The target is a PqqD family protein from Ilumatobacter sp., possibly a single domain of it. Its binding site is a face of beta strands and connecting loops, with a hydrophobic patch where neighbouring helices meet the sheet.

Target sequence: MSRGHDGVVTRGRTRRGSDVVWRAVPGFVTVASIDGTSVRASGSATAVWNLLPSADAEPIDVDEIVTRLAAEYRADEDEVRADTLRTLAAWEEIGCAVREP

The starting design is a 77-residue minibinder: MIERLTFERFKEFISDFIKAGDLETAEELLEFFIEIITLYLAALAKNSESDEELEEELEEFYEYAKAKLAEVRARLR

In silico complex, binder last:
Amino acid sequence: MSRGHDGVVTRGRTRRGSDVVWRAVPGFVTVASIDGTSVRASGSATAVWNLLPSADAEPIDVDEIVTRLAAEYRADEDEVRADTLRTLAAWEEIGCAVREP
Amino acid sequence: MIERLTFERFKEFISDFIKAGDLETAEELLEFFIEIITLYLAALAKNSESDEELEEELEEFYEYAKAKLAEVRARLR
Repeated sequence: MSRGHDGVVTRGRTRRGSDVVWRAVPGFVTVASIDGTSVRASGSATAVWNLLPSADAEPIDVDEIVTRLAAEYRADEDEVRADTLRTLAAWEEIGCAVREP
Repeated sequence: MIERLTFERFKEFISDFIKAGDLETAEELLEFFIEIITLYLAALAKNSESDEELEEELEEFYEYAKAKLAEVRARLR
């Protein structure tokens, strides 16, 4: 629902892109999309990636990702939310994650 | 952090794992990238607007990865 103002926080849902493959090794995950983009992710980007469902699974609420990461790392939720949104935008820009309304 | 991987950057990562003696990780990454390159080459072969320069770069990297994988496997024996 909304939080009272017209600038209501969207509860977007997210998942991994449908045409990606990936491999986790100690310290990072490498992800490749069918369009030829390959990346290496580490730190919080890996943590977000690990919570993203595969393309054929039910997408996860972004709020759930934030809640889980804040709890796991004992971190401030507002800071985790800002980082999670930035990280998801980066994954989306390269086609490795998809946001659904 | 998300870092885009060029072929040169990937070669650096493989070299680093080899220098550290972690040949098992180097083998895993090489096998994975060979699989990816194979998929990209197959996709380009089906595309009527294929990019010859990209295809040549992928073939060059494929040959590098195969040769390096053979080297790593020989050292693992």

All structures and outcomes here are computed, so better and worse refer to predictions, not measured affinities. Each step alters the working design, meaning the best one so far.

## Step 1: Position 5

Q: Binder Leu5 makes a backbone hydrogen bond with target Ser38 and lies against Ser38, Val39 and Arg40. Is Leu5 to Gln predicted to improve or weaken binding?

A: Weaken it. No reliable pose emerges, and Leu5 stays. Glutamine can make the same backbone bond, so the loss probably comes from replacing a hydrophobic side chain with a polar one.

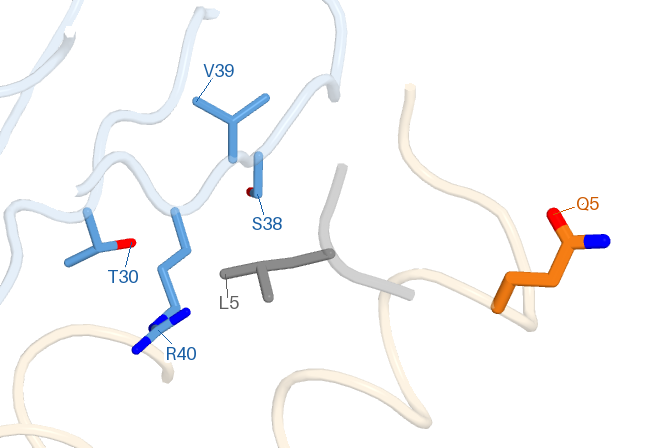
Leu5 to Gln, overlaid on the earlier pose near target Ser38, Val39 and Arg40, with the old side chain gray, the new one orange and target residues blue. Dashes in these pictures mark polar contacts in a single prediction; only those that persist from model to model count as bonds in the text.

## Step 2: Position 2

Q: Binder Ile2 nestles among target Val39, Ala45, Ala90 and Trp91. Is Ile2 to Asp worth synthesizing for tighter binding?

A: No, it is predicted to bind worse, and the swap is dropped. The complex cannot be modelled confidently, likely because burying a charge in this greasy pocket is costly.

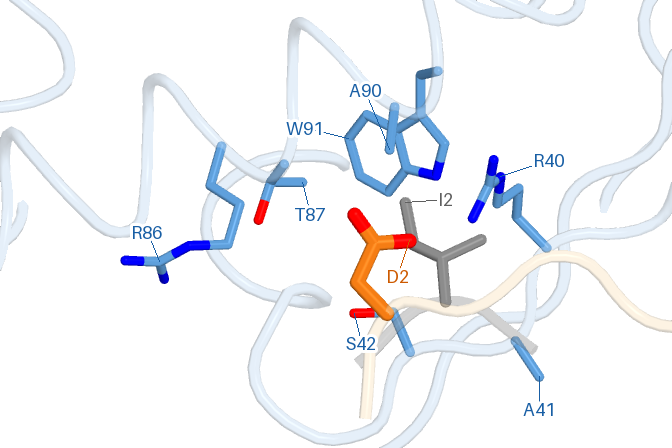
Ile2 to Asp, with target Ala90 and Trp91.

## Step 3: Positions 2 and 4

Q: Binder Ile2 fills that pocket, while Arg4 only grazes target Thr37, Ser38, Val39 and Ile94. With Ile2 to Val and Arg4 to Lys, does the modelled binder become less sticky?

A: Yes, less sticky, with no dependable pose. Valine may underfill the pocket, but the swaps cannot be judged separately. Neither is kept.

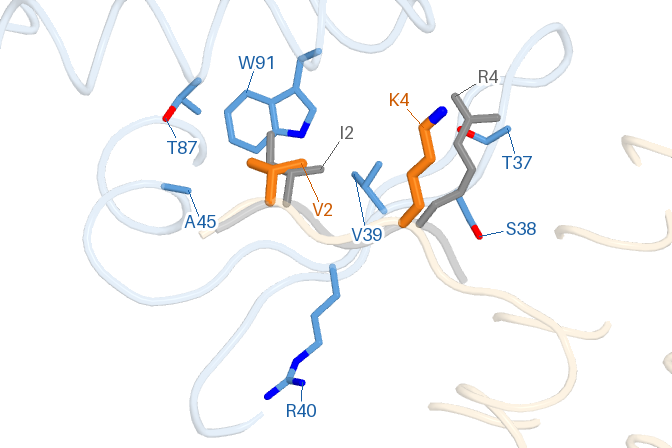
Ile2 to Val and Arg4 to Lys, with target Ser38, Val39 and Trp91.

## Step 4: Positions 2 and 28

Q: Binder Ile2 sits in the first strand, and Glu28 forms a salt bridge with target Arg23. Would Ile2 to Pro with Glu28 to Ser gain or lose predicted affinity?

A: Lose it, so both are discarded. The binding mode becomes uncertain. Proline can distort a strand and serine cannot form a salt bridge, so either could be responsible.

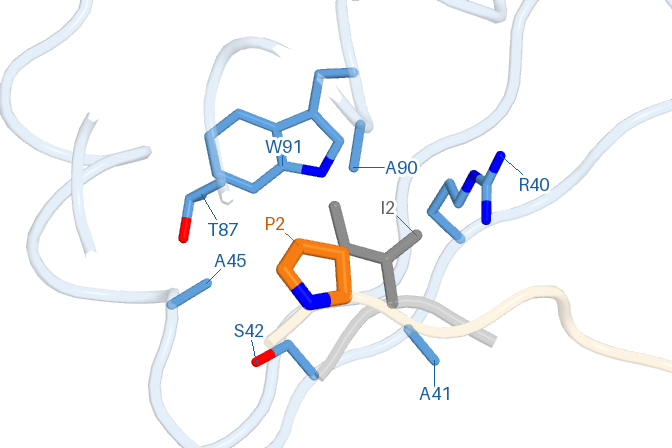
Ile2 to Pro, with target Ala45, Ala90 and Trp91.

## Step 5: Position 3

Q: Binder Glu3 holds target Arg40 through both backbone hydrogen bonding and a salt bridge. Does Glu3 to Asp leave the target bound more firmly in the model?

A: No, less firmly, and Glu3 stays. No convincing pose is found. Aspartate keeps the charge, but it is shorter and less suited to strands, which may disturb the pairing.

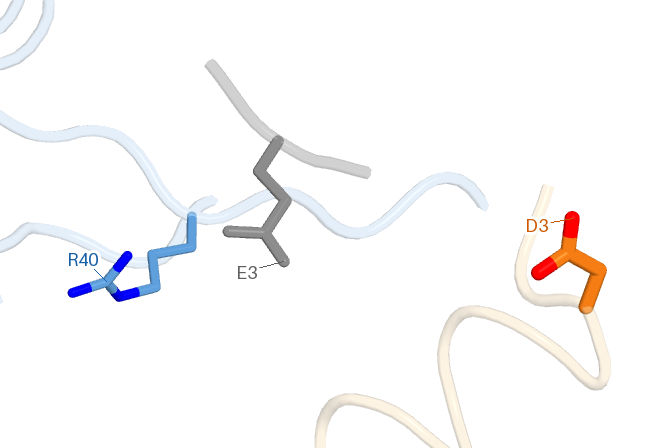
Glu3 to Asp, overlaid on the earlier pose beside target Arg40.

## Step 6: Positions 4, 29 and 40

Q: Binder Arg4 skims the site, and Leu29 touches target Val25 and Phe28. Binder Tyr40 lies along target Ser33, Ile34 and Gly36, hydrogen bonding to the Ser33 backbone. Do Arg4 to Lys, Leu29 to Phe and Tyr40 to Glu make a predicted improvement or regression?

A: A regression, without a trustworthy pose, and none is kept. Losing the aromatic ring at 40 or crowding position 29 could explain it.

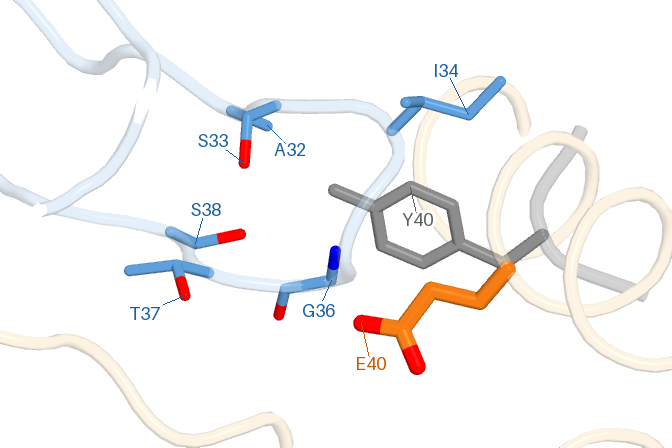
Tyr40 to Glu, with target Ser33, Ile34 and Gly36.

## Step 7: Position 39

Q: Binder Leu39, in the second helix, has no lasting contact with the target. Is Leu39 to Met worth making for tighter binding?

A: Yes, the prediction favors it, and it enters the working design. Met39 reaches target Ile34 and binder Glu35 settles against Val21, although Tyr40 loses its bond to Ser33. The longer, flexible side chain probably extends the hydrophobic contact.

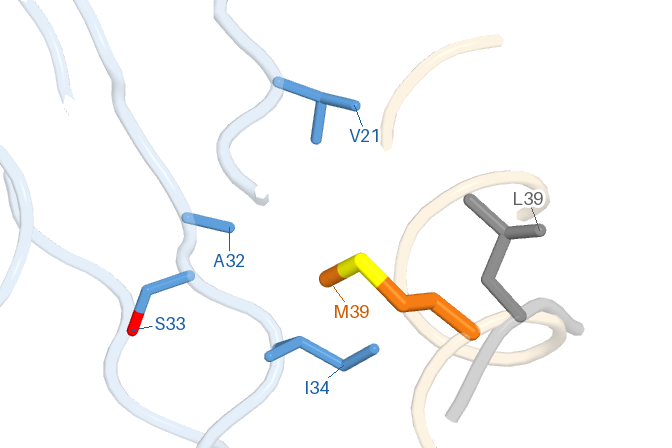
Leu39 to Met, with target Val21, Ser33 and Ile34.

## Step 8: Position 3

Q: Binder Glu3 still pairs with target Arg40. With Met39 in place, does Glu3 to Asp make the modelled binder less sticky?

A: Yes, far less, and it is rejected. Again the pose is unreliable, suggesting that the right charge alone is not enough here.

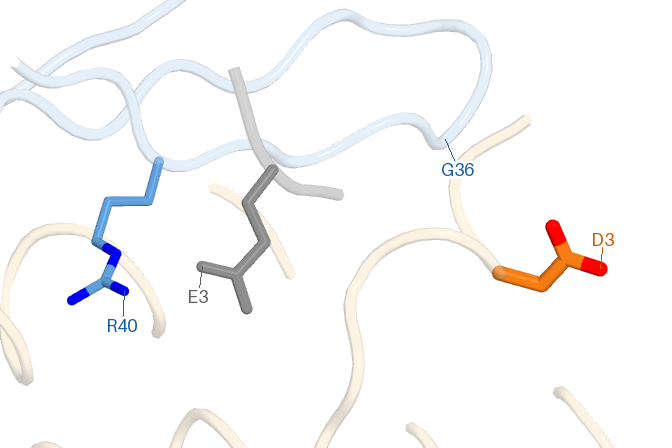
Glu3 to Asp, overlaid on the earlier pose near target Gly36 and Arg40.

## Step 9: Positions 4 and 5

Q: Binder Arg4 brushes the target strand, while Leu5 rests on Ser38, Val39 and Arg40. Should Arg4 to Ala with Leu5 to Gly gain or lose affinity?

A: A large loss is predicted, with no settled pose, and both are dropped. Glycine removes the packing and loosens the backbone. That fits step 1, though Ala4 may contribute.

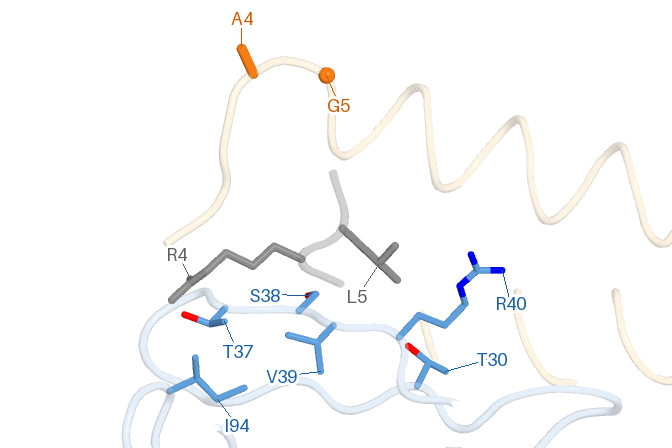
Arg4 to Ala and Leu5 to Gly, overlaid on the earlier pose near target Ser38, Val39 and Arg40.

## Step 10: Positions 3 and 13

Q: Binder Glu3 and Phe13 both contact target Arg40, by salt bridge and packing respectively. Do Glu3 to Val and Phe13 to Gln give a firmer predicted hold?

A: No, a much weaker one, so neither survives. The binder cannot be placed confidently. Arg40 would lose both a counter-charge and a nonpolar neighbour, and either might matter.

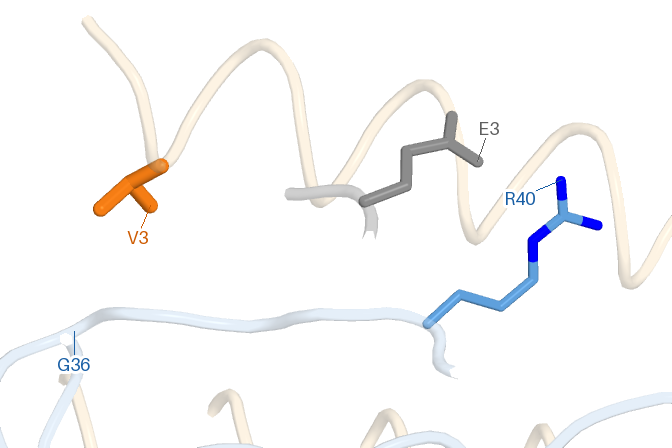
Glu3 to Val, overlaid on the earlier pose near target Gly36 and Arg40.

## Step 11: Position 10

Q: Binder Phe10, in the first helix, makes only glancing contact with target Thr30 and Ser38. Is Phe10 to Gln a predicted improvement or regression?

A: An improvement, and it is carried forward. Gln10 hydrogen bonds to Ser38, so an amide seems to suit these hydroxyl-bearing neighbours better than a ring. Binder Glu28 regains its salt bridge with Arg23 and Tyr40 its bond to Ser33, while binder Thr25 and Leu29 slip off target Pro26 and Val25, respectively.

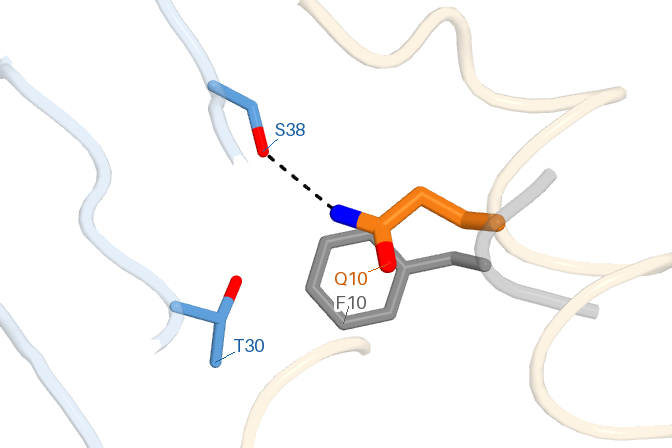
Phe10 to Gln, with target Thr30 and Ser38.

## Step 12: Position 36

Q: Binder Ile36 rests on target Ala32. Is Ile36 to Val worth synthesizing?

A: Yes, it is predicted to bind better and is kept. Val36 still touches Ala32, and binder Tyr40 gains a hydrogen bond to the target Thr37 backbone. Binder Leu29, Phe32 and Glu35 lose contact with target Phe28, Val31 and Val21, respectively. A smaller side chain may let the helix settle differently, but the contacts do not clearly explain the gain.

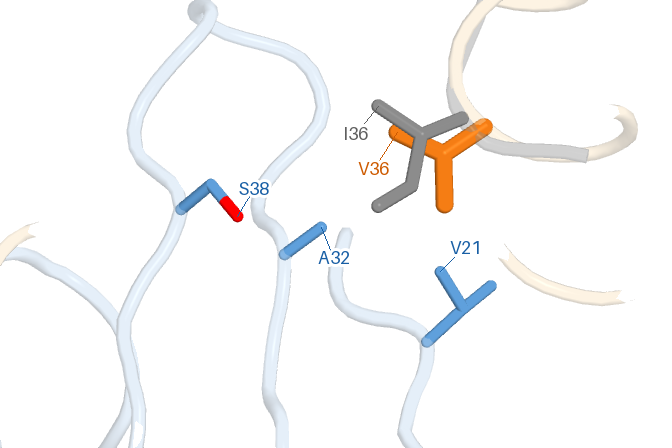
Ile36 to Val, with target Val21, Ala32 and Ser38.

## Step 13: Positions 28, 40 and 44

Q: Binder Glu28 leans on target Arg23. Binder Tyr40 touches target Ile34 and Gly36 and bonds to the Thr37 backbone, while Leu44, in a loop, has no steady contact. Do Glu28 to Asp, Tyr40 to Trp and Leu44 to Pro make the modelled binder less sticky?

A: No, stickier, and all three join the working design. Asp28 forms a salt bridge with Arg23. Trp40 bonds to the Ser33 backbone and covers Ile34, Gly36 and Ser38. Binder Leu29 returns to Val25, and Pro44 stays clear of the target. The charge pair and broader ring are plausible contributors, but no swap is isolated.

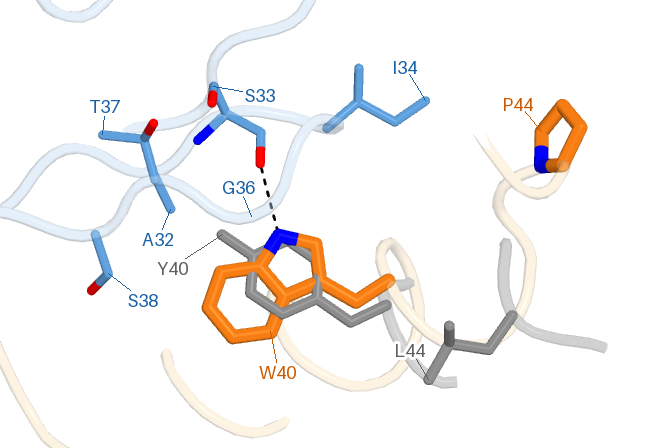
Tyr40 to Trp and Leu44 to Pro, with target Ser33, Ile34, Gly36 and Ser38.

## Step 14: Position 74

Q: Binder Ala74, in the third helix, lies away from the target. Is Ala74 to Glu likely to gain or lose affinity?

A: Neither; predicted affinity roughly holds, and Ala74 stays. The glutamate also finds no target partner, which probably explains the lack of effect.

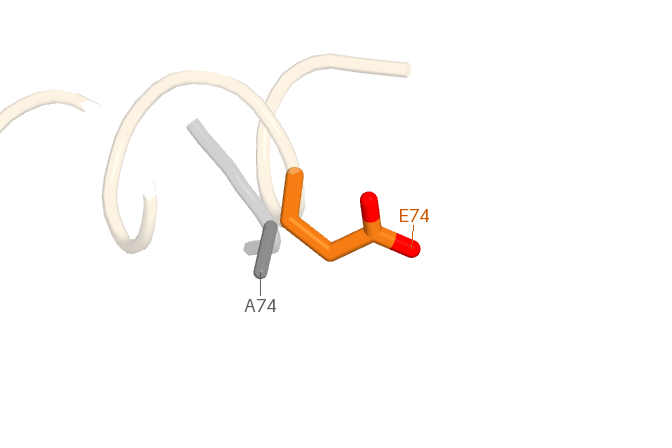
Ala74 to Glu, with no target residue near enough to draw.

## Step 15: Positions 13 and 65

Q: Binder Phe13 lies against target Phe28 and Arg40, whereas Ala65 is off the interface. Do Phe13 to Ile and Ala65 to Phe bind the target more firmly in the model?

A: Yes, more firmly, and both are kept. Ile13 touches the same residues, and Phe65 makes no steady target contact. The contacts leave the gain unexplained, and either swap could be responsible.

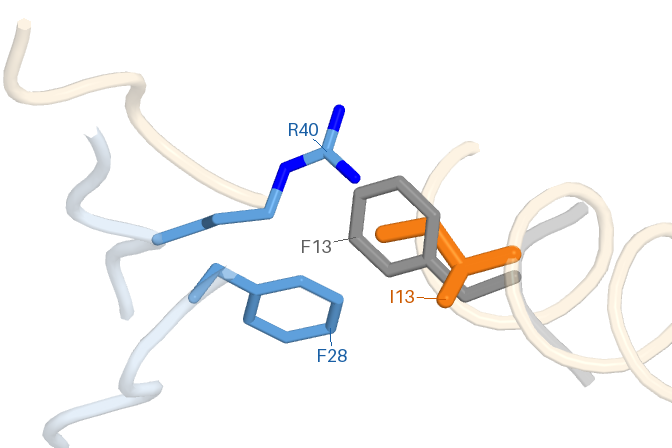
Phe13 to Ile, with target Phe28 and Arg40.

## Step 16: Position 35

Q: Binder Glu35 now forms a salt bridge with target Arg23. Is Glu35 to Arg a predicted improvement or regression?

A: Neither; it performs on par, and Glu35 remains. Arg35 gives up the salt bridge and lies against target Val21, while binder Asp28 loses a backbone hydrogen bond to Arg23. The new packing may offset those losses.

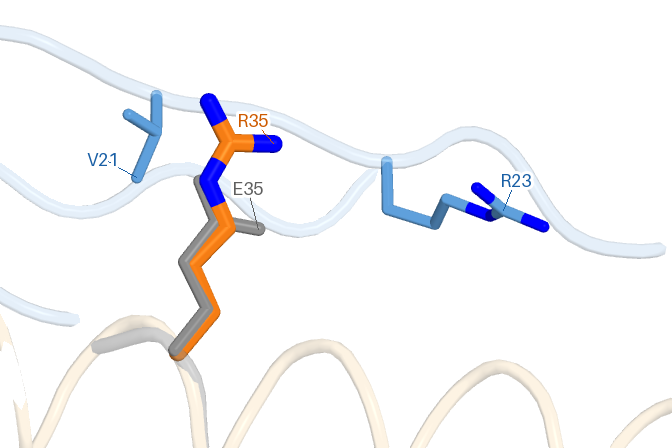
Glu35 to Arg, with target Val21 and Arg23.

## Step 17: Position 4

Q: Binder Arg4 lightly touches target Ser38 and Val39. Is Arg4 to Phe worth making for tighter binding?

A: Probably not; predicted binding looks unchanged, and Arg4 stays. Phe4 does meet target Val39 and Ile94, but added contact at this edge apparently brings little net benefit.

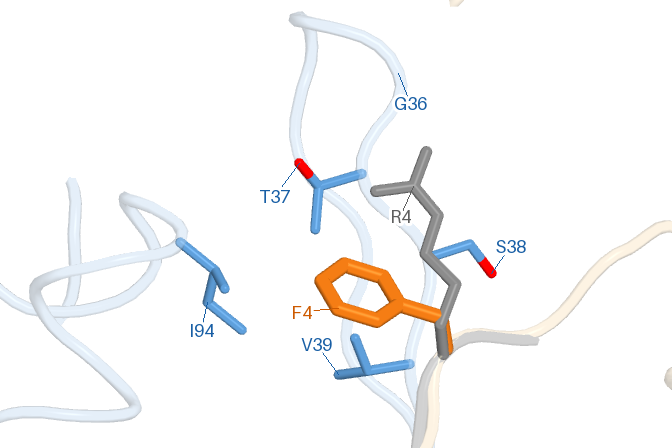
Arg4 to Phe, with target Val39 and Ile94.

## What the target wants

The best design comes from step 15 and is predicted to bind far better than the start, with a confidently modelled interface. It carries Gln10, Ile13, Asp28, Val36, Met39, Trp40, Pro44 and Phe65.

Final sequence: MIERLTFERQKEIISDFIKAGDLETAEDLLEFFIEVITMWLAAPAKNSESDEELEEELEEFYEYFKAKLAEVRARLR

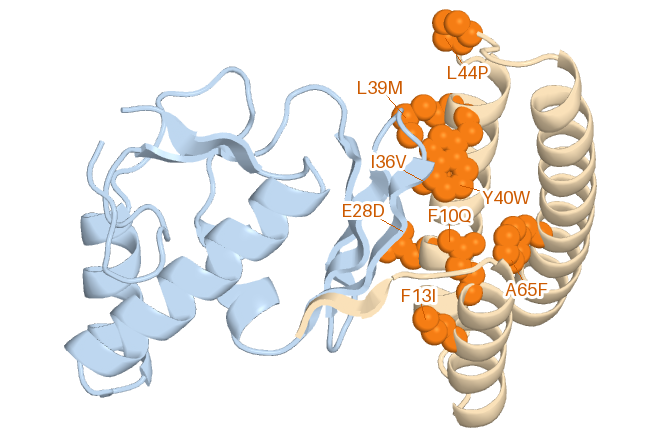
The final complex, with the target pale blue, the binder pale orange and side chains changed from the start as orange spheres.

The predictions favor keeping the binder's opening segment paired along target Ser38 to Ser42. That means isoleucine at 2 in the Trp91 pocket, glutamate at 3 facing Arg40, and leucine at 5 against the strand.

From the helices, they favor a hydrogen-bonding glutamine at 10 for target Ser38, a compact valine at 36 over Ala32, and methionine at 39 reaching Ile34. The best design also has an acid at 28 for target Arg23, a large aromatic at 40, and hydrophobic residues at 13, 17, 29 and 32 across the sheet, though none of these was tested alone.

Binder positions 4, 35 and 74 each tolerate a very different side chain with no clear predicted gain. The changes to avoid are a charge at 2, a shorter acid at 3 and a polar residue at 5.